Student: The target is the ribonuclease P protein component.

Target sequence: MFTKSSRFSFKRALPKNVFHSPSFNLRYEKNEATLKVAVVVSKKVDKRATVRNKVKRQLLEALRNKISNDENLNLVFYIKNNALNRNNLDLEKEIGEAINSLKS

Starting minibinder: QPPPISDEKIKEIVGDVPISKEQLEKFKKIVEKAYEEIKERVKEEKDPEVKEFIINFLIELILEEVKEEPGAPPPDQMDVLDDMLEVVADELMQ

A model of the two together, with the target as the first chain:
Amino acid sequence: MFTKSSRFSFKRALPKNVFHSPSFNLRYEKNEATLKVAVVVSKKVDKRATVRNKVKRQLLEALRNKISNDENLNLVFYIKNNALNRNNLDLEKEIGEAINSLKS
Amino acid sequence: QPPPISDEKIKEIVGDVPISKEQLEKFKKIVEKAYEEIKERVKEEKDPEVKEFIINFLIELILEEVKEEPGAPPPDQMDVLDDMLEVVADELMQ
């Protein structure tokens, strides 16, 4: 799980670059610091905070394996679809494709 | 100006959750402040997808801040606050 220092502050405009995926939209931009990550889970996925937090943890665990904390990137994931039933391998594959897209 | 969430709606959201009047008033103040700050932040956003995202992201930041403070409310009370903030999100999207 990412530490408190890796949390993103949105006192400014959202990142403009967007990668669309079945389970999430990813907004991203370069920064001059370390990796900053935020994950927003829509209540349309599930009204129960316990379930939304489980999805958030699943995404962050999958992301940890795909990107270094040394990256100079702000990443904001918005989970909008009913992605609750997606298994960890499918989510990890989607995240991998998104991260590879950022590098191209 | 009218509050962003009615007392009737608050009673409906609270249901049977045990919560003191003092804690509920703290939640009301959080909700009122969130409404004003988020409204200002999204007032010129024309893209509904971007607007919805900004609103939900700022609400998540508020919830995490409350969870991290000493004496954080228990999970059932945090669900009350979350549901109160969802009413704000719905109103701002209209």

All structures and binding effects here are computed predictions, not laboratory measurements.

Does pairing the binder mutations E52->P and D82->N compromise recognition of the target?

Tutor: Yes, predicted recognition is compromised, so the starting design remains our baseline. Neither design is placed reliably on the target, so contacts cannot explain the loss. Proline may disrupt the binder's helix 3, but its effect cannot be separated from that of removing a charge on helix 4.

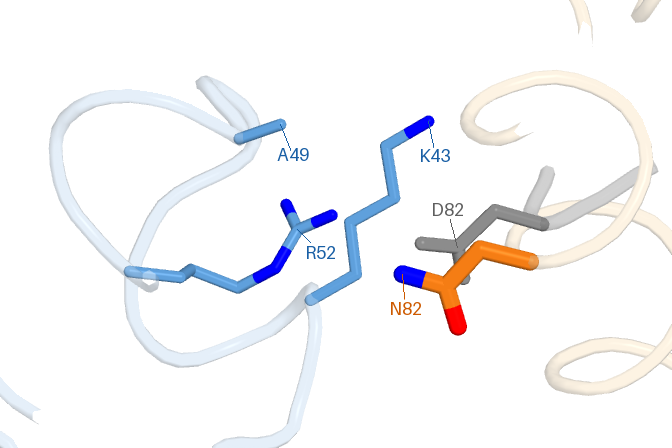
D82->N near target K43, A49 and R52, with the old side chain gray, the new one orange and target residues blue. Only one of the repeated predictions is pictured each time, with dashes for its possible hydrogen bonds; the text goes by what most predictions agree on, which may be fewer bonds.

Student: Tell me what D79->E does to affinity for the target.

Tutor: It leaves predicted affinity about unchanged. This acid on helix 4 grows by one carbon, but the binding mode stays uncertain, and the mutation is dropped.

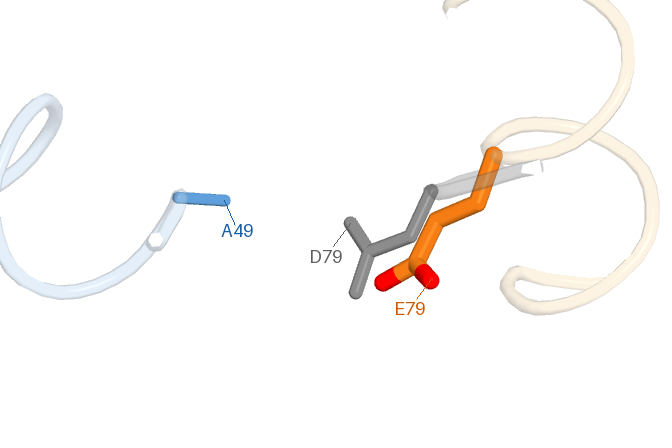
D79->E, shown with target A49.

Student: True or false: the D83->Q variant binds the target less tightly than the baseline does.

Tutor: False; modelled binding is roughly equal. Trading this helix 4 acid for a neutral amide still yields no dependable placement, and the baseline stands.

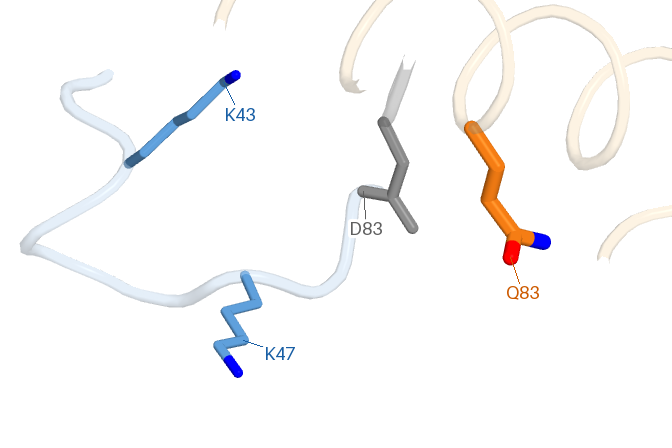
D83->Q, shown with target K43 and K47.

Student: Does E86->W compromise recognition?

Tutor: No, computed recognition is essentially unaffected. Tryptophan offers a large aromatic surface on helix 4, yet the binder still finds no definite site. It keeps E86.

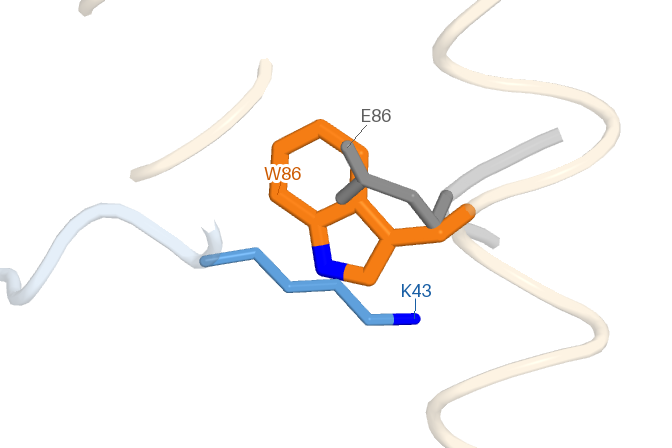
E86->W beside target K43.

Student: What does E60->Y do to affinity?

Tutor: It raises predicted affinity greatly, and this design becomes the baseline. The binder now has a well-defined placement, with Y60 on helix 3 resting against A38 and V40 of a target strand. Those nonpolar side chains probably suit an aromatic ring much better than a charged glutamate, which is costly to pull out of water.

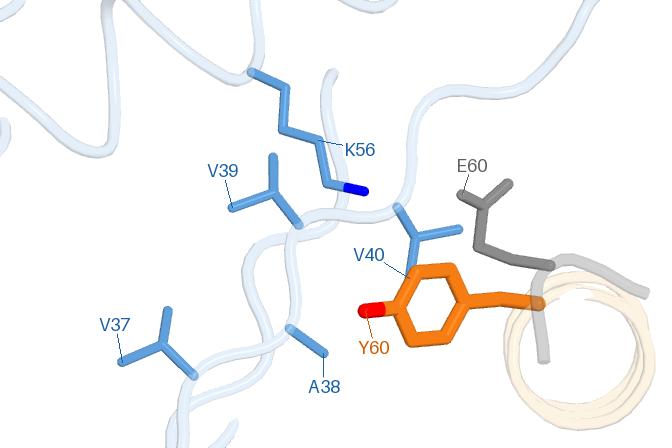
E60->Y, with target V37, A38, V39, V40 and K56.

Student: True or false: the design with N56->F and D90->Q binds less tightly than the baseline.

Tutor: False; expected binding is about equal, and neither mutation is kept. On helix 3, N56 hydrogen-bonds to target Y78 and lies against it; phenylalanine loses the bond but touches target S42 and Y78. On helix 4, D90 only grazes target K44, and glutamine has no lasting partner. Binder E52 also gains a salt bridge to target K44, so gains and losses may cancel.

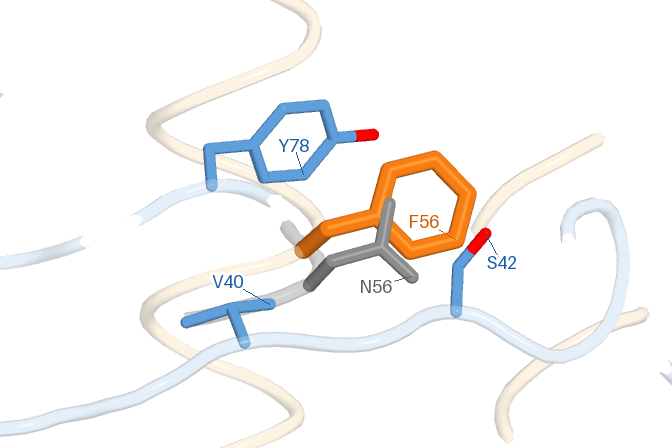
N56->F, with target V40, S42 and Y78.

Student: Do E49->A and F53->K together compromise recognition?

Tutor: Yes, predicted recognition suffers, and the baseline stays. In its helix 3, E49 hydrogen-bonds to target N25, while F53 nestles against target R27, V76 and Y78. The mutant has no reliable placement. Alanine cannot make that hydrogen bond, and lysine would bring positive charge close to target R27, so either mutation could be responsible.

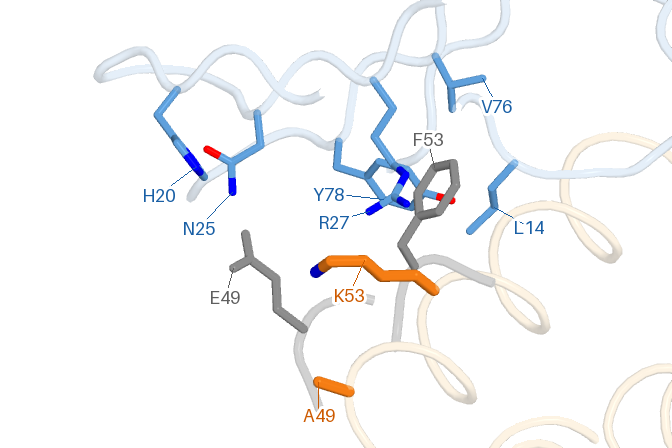
F53->K and E49->A, with target L14, H20, N25, R27, V76 and Y78.

Student: Tell me what F53->Y with N56->A does to affinity.

Tutor: The pair lowers modelled affinity and is discarded. Binder Y53 still touches target R27 and Y78, adding a hydrogen bond to N25 and a backbone one to Y78, but loses V76. Binder A56 merely brushes target V40 and Y78. As the binder shifts, its F57 reaches target A38, while its E49 and E52 lose their hydrogen bonds to target N25 and Y78, respectively. The new polar contacts apparently do not repay the losses, though neither mutation can be singled out.

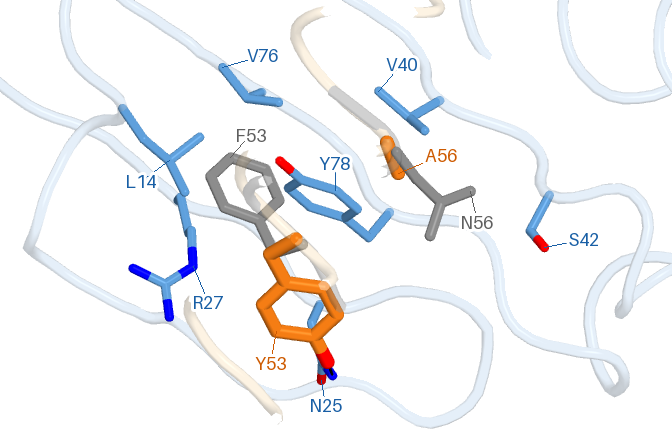
F53->Y and N56->A, with target N25, R27, V40, V76 and Y78.

Student: True or false: combining I30->V and K33->E makes binding less tight.

Tutor: False; computed binding is much the same, and the baseline is retained. Both positions lie on helix 2 and have no persistent target contact before or after, which may be why even a charge reversal matters little.

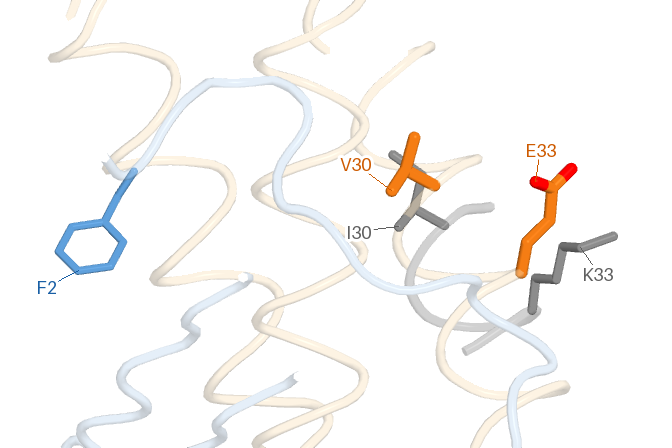
I30->V and K33->E, shown with target F2.

Student: Does E49->L with N56->H compromise recognition?

Tutor: Yes, it is predicted to weaken, so neither is carried forward. Leucine gives up the hydrogen bond to target N25 and finds no steady replacement. Histidine contacts target V40 instead of bonding to Y78. The binder moves, bringing its F57 against target A38 but breaking the bond from its E52 to target Y78. The lost hydrogen bonds are a plausible cause, with each mutation's share unknown.

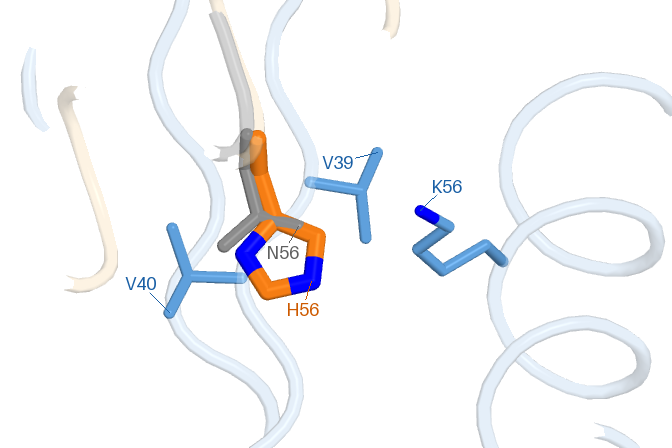
N56->H, with target V39, V40 and K56 and the old binder overlaid on the new pose.

Student: What does D82->E do to affinity?

Tutor: It raises predicted affinity, and E82 joins Y60 in the baseline. On helix 4, aspartate forms salt bridges with target K43 and R52. Glutamate still leans on K43 but bridges only to R52. Its longer reach might allow a more comfortable geometry, but the contacts alone do not explain the gain.

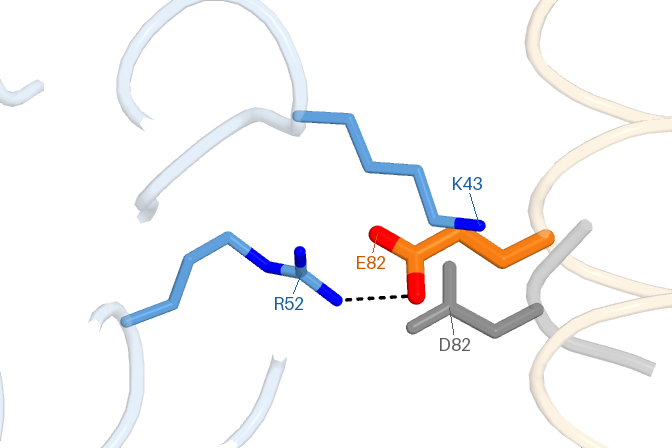
D82->E, with target K43 and R52.

Student: True or false: the L61->M variant binds less tightly than the baseline.

Tutor: True, it is expected to bind less tightly, so L61 stays. This helix 3 leucine touches F8 and F10 in a target loop, whereas methionine retains only F10. A branched side chain may fit these rings better than a slender, flexible one.

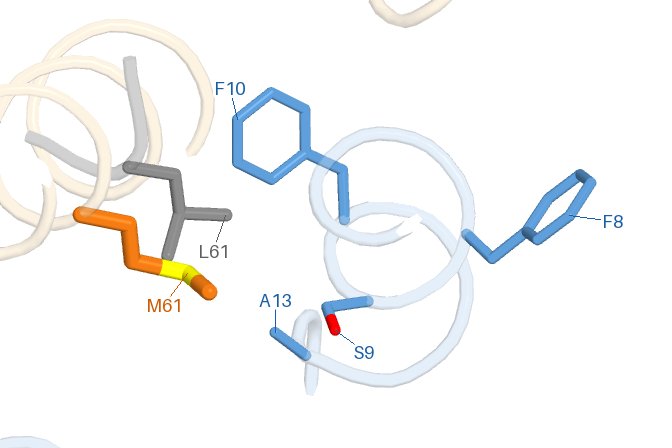
L61->M, with target F8, S9, F10 and A13.

Student: Does F57->M compromise recognition?

Tutor: Yes, modelled recognition is severely compromised, and F57 is kept. From helix 3, its ring contacts target F8, L14 and V76, spanning loop and strand. With methionine, the binder's placement becomes uncertain. Being nonpolar seems insufficient here; the ring's breadth and rigidity probably matter.

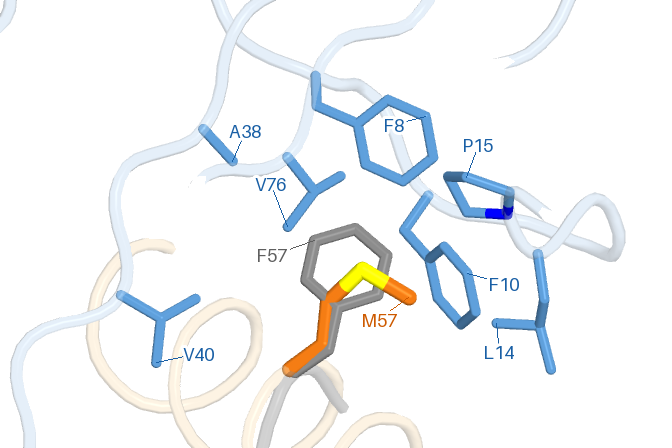
F57->M among target residues including F8, L14, A38 and V76.

Student: Tell me what I62->T does to affinity.

Tutor: It lowers computed affinity, leaving the baseline as it is. I62, also on helix 3, sits against target F10. Threonine loses that contact, and the binder shifts. It is likely too short and polar to cover the ring.

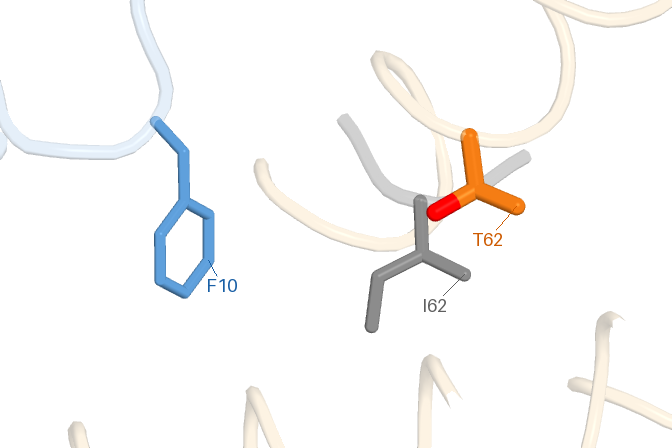
I62->T, shown with target F10.

Student: True or false: the E82->I variant binds less tightly.

Tutor: True, predicted binding is far weaker, so E82 remains. Glutamate lies along target K43 and pairs with the charge of target R52, while isoleucine only skims R52. This positive patch appears poorly suited to a branched hydrocarbon.

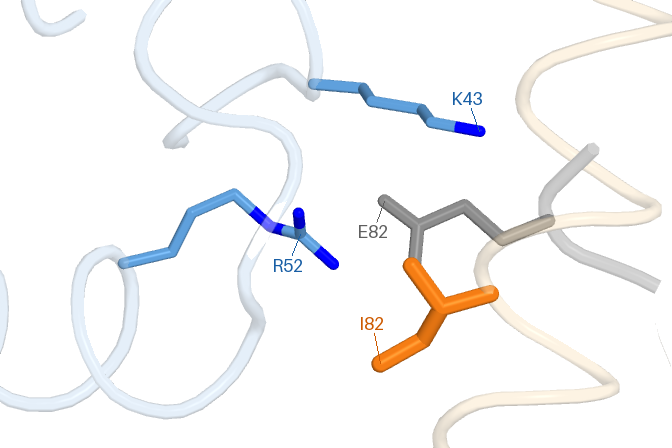
E82->I, with target K43 and R52.

Student: Does D83->Y compromise recognition?

Tutor: Yes, predicted recognition falls sharply, and the mutation is rejected. Binder D83 rests against target K43 and forms a salt bridge with it; with tyrosine, no trustworthy placement emerges. Lost charge, added bulk or both could be the cause. D83->Q also removes the charge, with little effect, but in a design with no settled interface to lose.

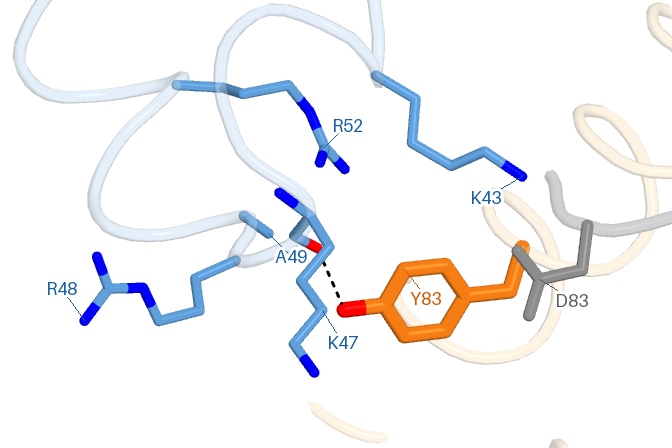
D83->Y, with target K43, K47, R48, A49 and R52.

Student: What does N56->S do to affinity?

Tutor: It lowers expected affinity, so the baseline holds. Serine, like asparagine, touches target Y78 and hydrogen-bonds to it, so the contacts do not account for the drop. The smaller side chain may simply fill the space less well.

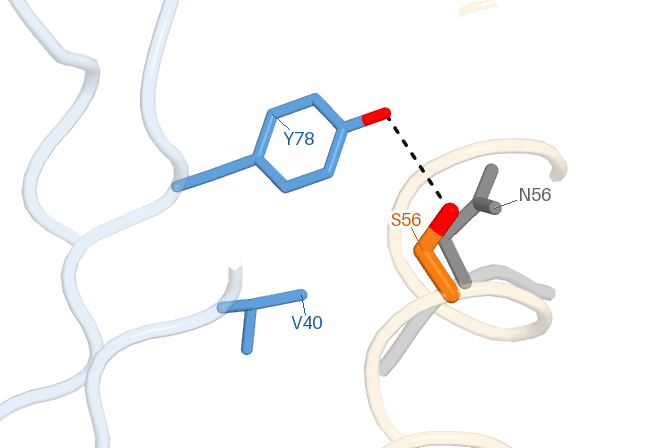
N56->S, with target V40 and Y78.

Student: True or false: the design with N56->L and E64->D binds less tightly than the baseline.

Tutor: False; it is predicted to bind more tightly, and both mutations enter the baseline. Leucine trades the hydrogen bond to target Y78 for nonpolar contact with target V40. Further along helix 3, E64 has no stable partner, and aspartate just grazes target F8. The binder also resettles: its E49 meets target Y78, and its E52 touches and hydrogen-bonds to target S42. Meanwhile, its Y60 leaves target V40, and its E82 leaves target K43 and R52. Matching leucine to valine may help, but the gain belongs to the pair of mutations.

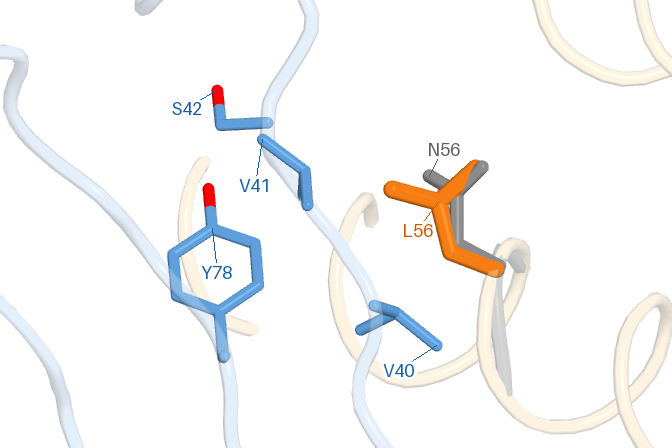
N56->L, with target V40, V41, S42 and Y78 and the old binder overlaid on the new pose.

Student: Does F53->E compromise recognition?

Tutor: Yes, modelled recognition is much poorer, and F53 stays. Its ring is surrounded by target L14, R27, V40, V76, F77 and Y78. Glutamate makes a salt bridge to target R27 and a hydrogen bond to N25, but keeps close packing only with Y78. The binder shifts, restoring its Y60 contact with target V40 while pulling its E49 from target Y78 and its E52 from target S42. Charge pairing seems a poor substitute for filling this largely nonpolar site.

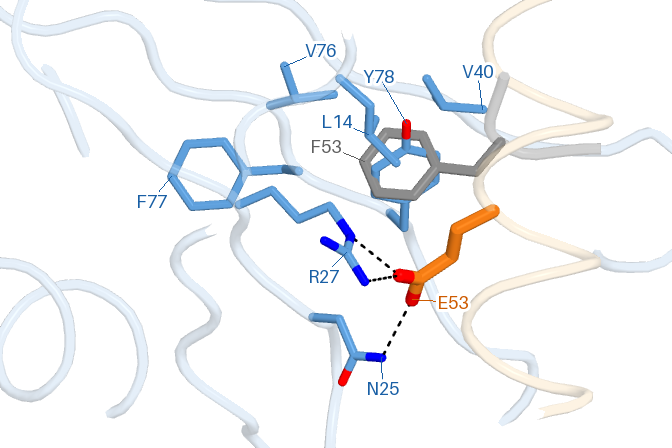
F53->E, with target L14, N25, R27, V40, V76, F77 and Y78.

Student: Which design is best overall?

Tutor: The one carrying N56->L, E60->Y, E64->D and D82->E. It is predicted to bind far better than the start, with a confidently modelled interface.

Its sequence: QPPPISDEKIKEIVGDVPISKEQLEKFKKIVEKAYEEIKERVKEEKDPEVKEFIILFLIYLILDEVKEEPGAPPPDQMDVLEDMLEVVADELMQ

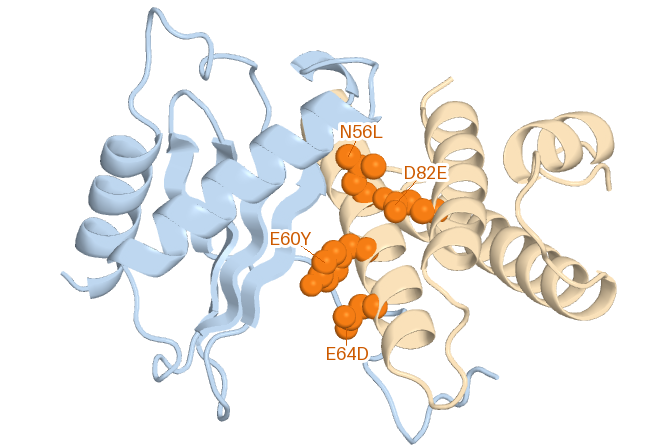
The whole final complex, with the target pale blue, the binder pale orange and side chains that differ from the start as orange spheres.

Student: What does this target want from a binder?

Tutor: The predictions favor a nonpolar, aromatic face on helix 3, laid across the target's strands and a neighboring loop. Binder F53 fills the site around target V76 and Y78, F57 lies against target R12, L14, A38 and V76, and Y60 covers target A38 while hydrogen-bonding to the backbone of V37. Branched hydrocarbons flank these rings: binder L56 meets target V40, L61 now meets target R12, and I62 meets target F10. The support for L56 comes only in combination with D64.

Around that core, the predictions favor polar partners. Binder E49 hydrogen-bonds to target N25, E52 to target S42 and Y78, and R41 on helix 2 to the target backbone at K11 and R12. Helix 4 does best with acids facing target K43 and R52. Binder E82 and D83 supply those salt bridges in the earlier arrangement, and E86 and D90 in the final one, suggesting that the whole acidic face is useful.

The predictions argue against a charge at binder position 53, methionine at 57 or 61, small polar residues at 56 or 62, and bulky uncharged replacements at 82 or 83. Where a new hydrogen bond or salt bridge comes at the cost of aromatic packing, they favor keeping the packing.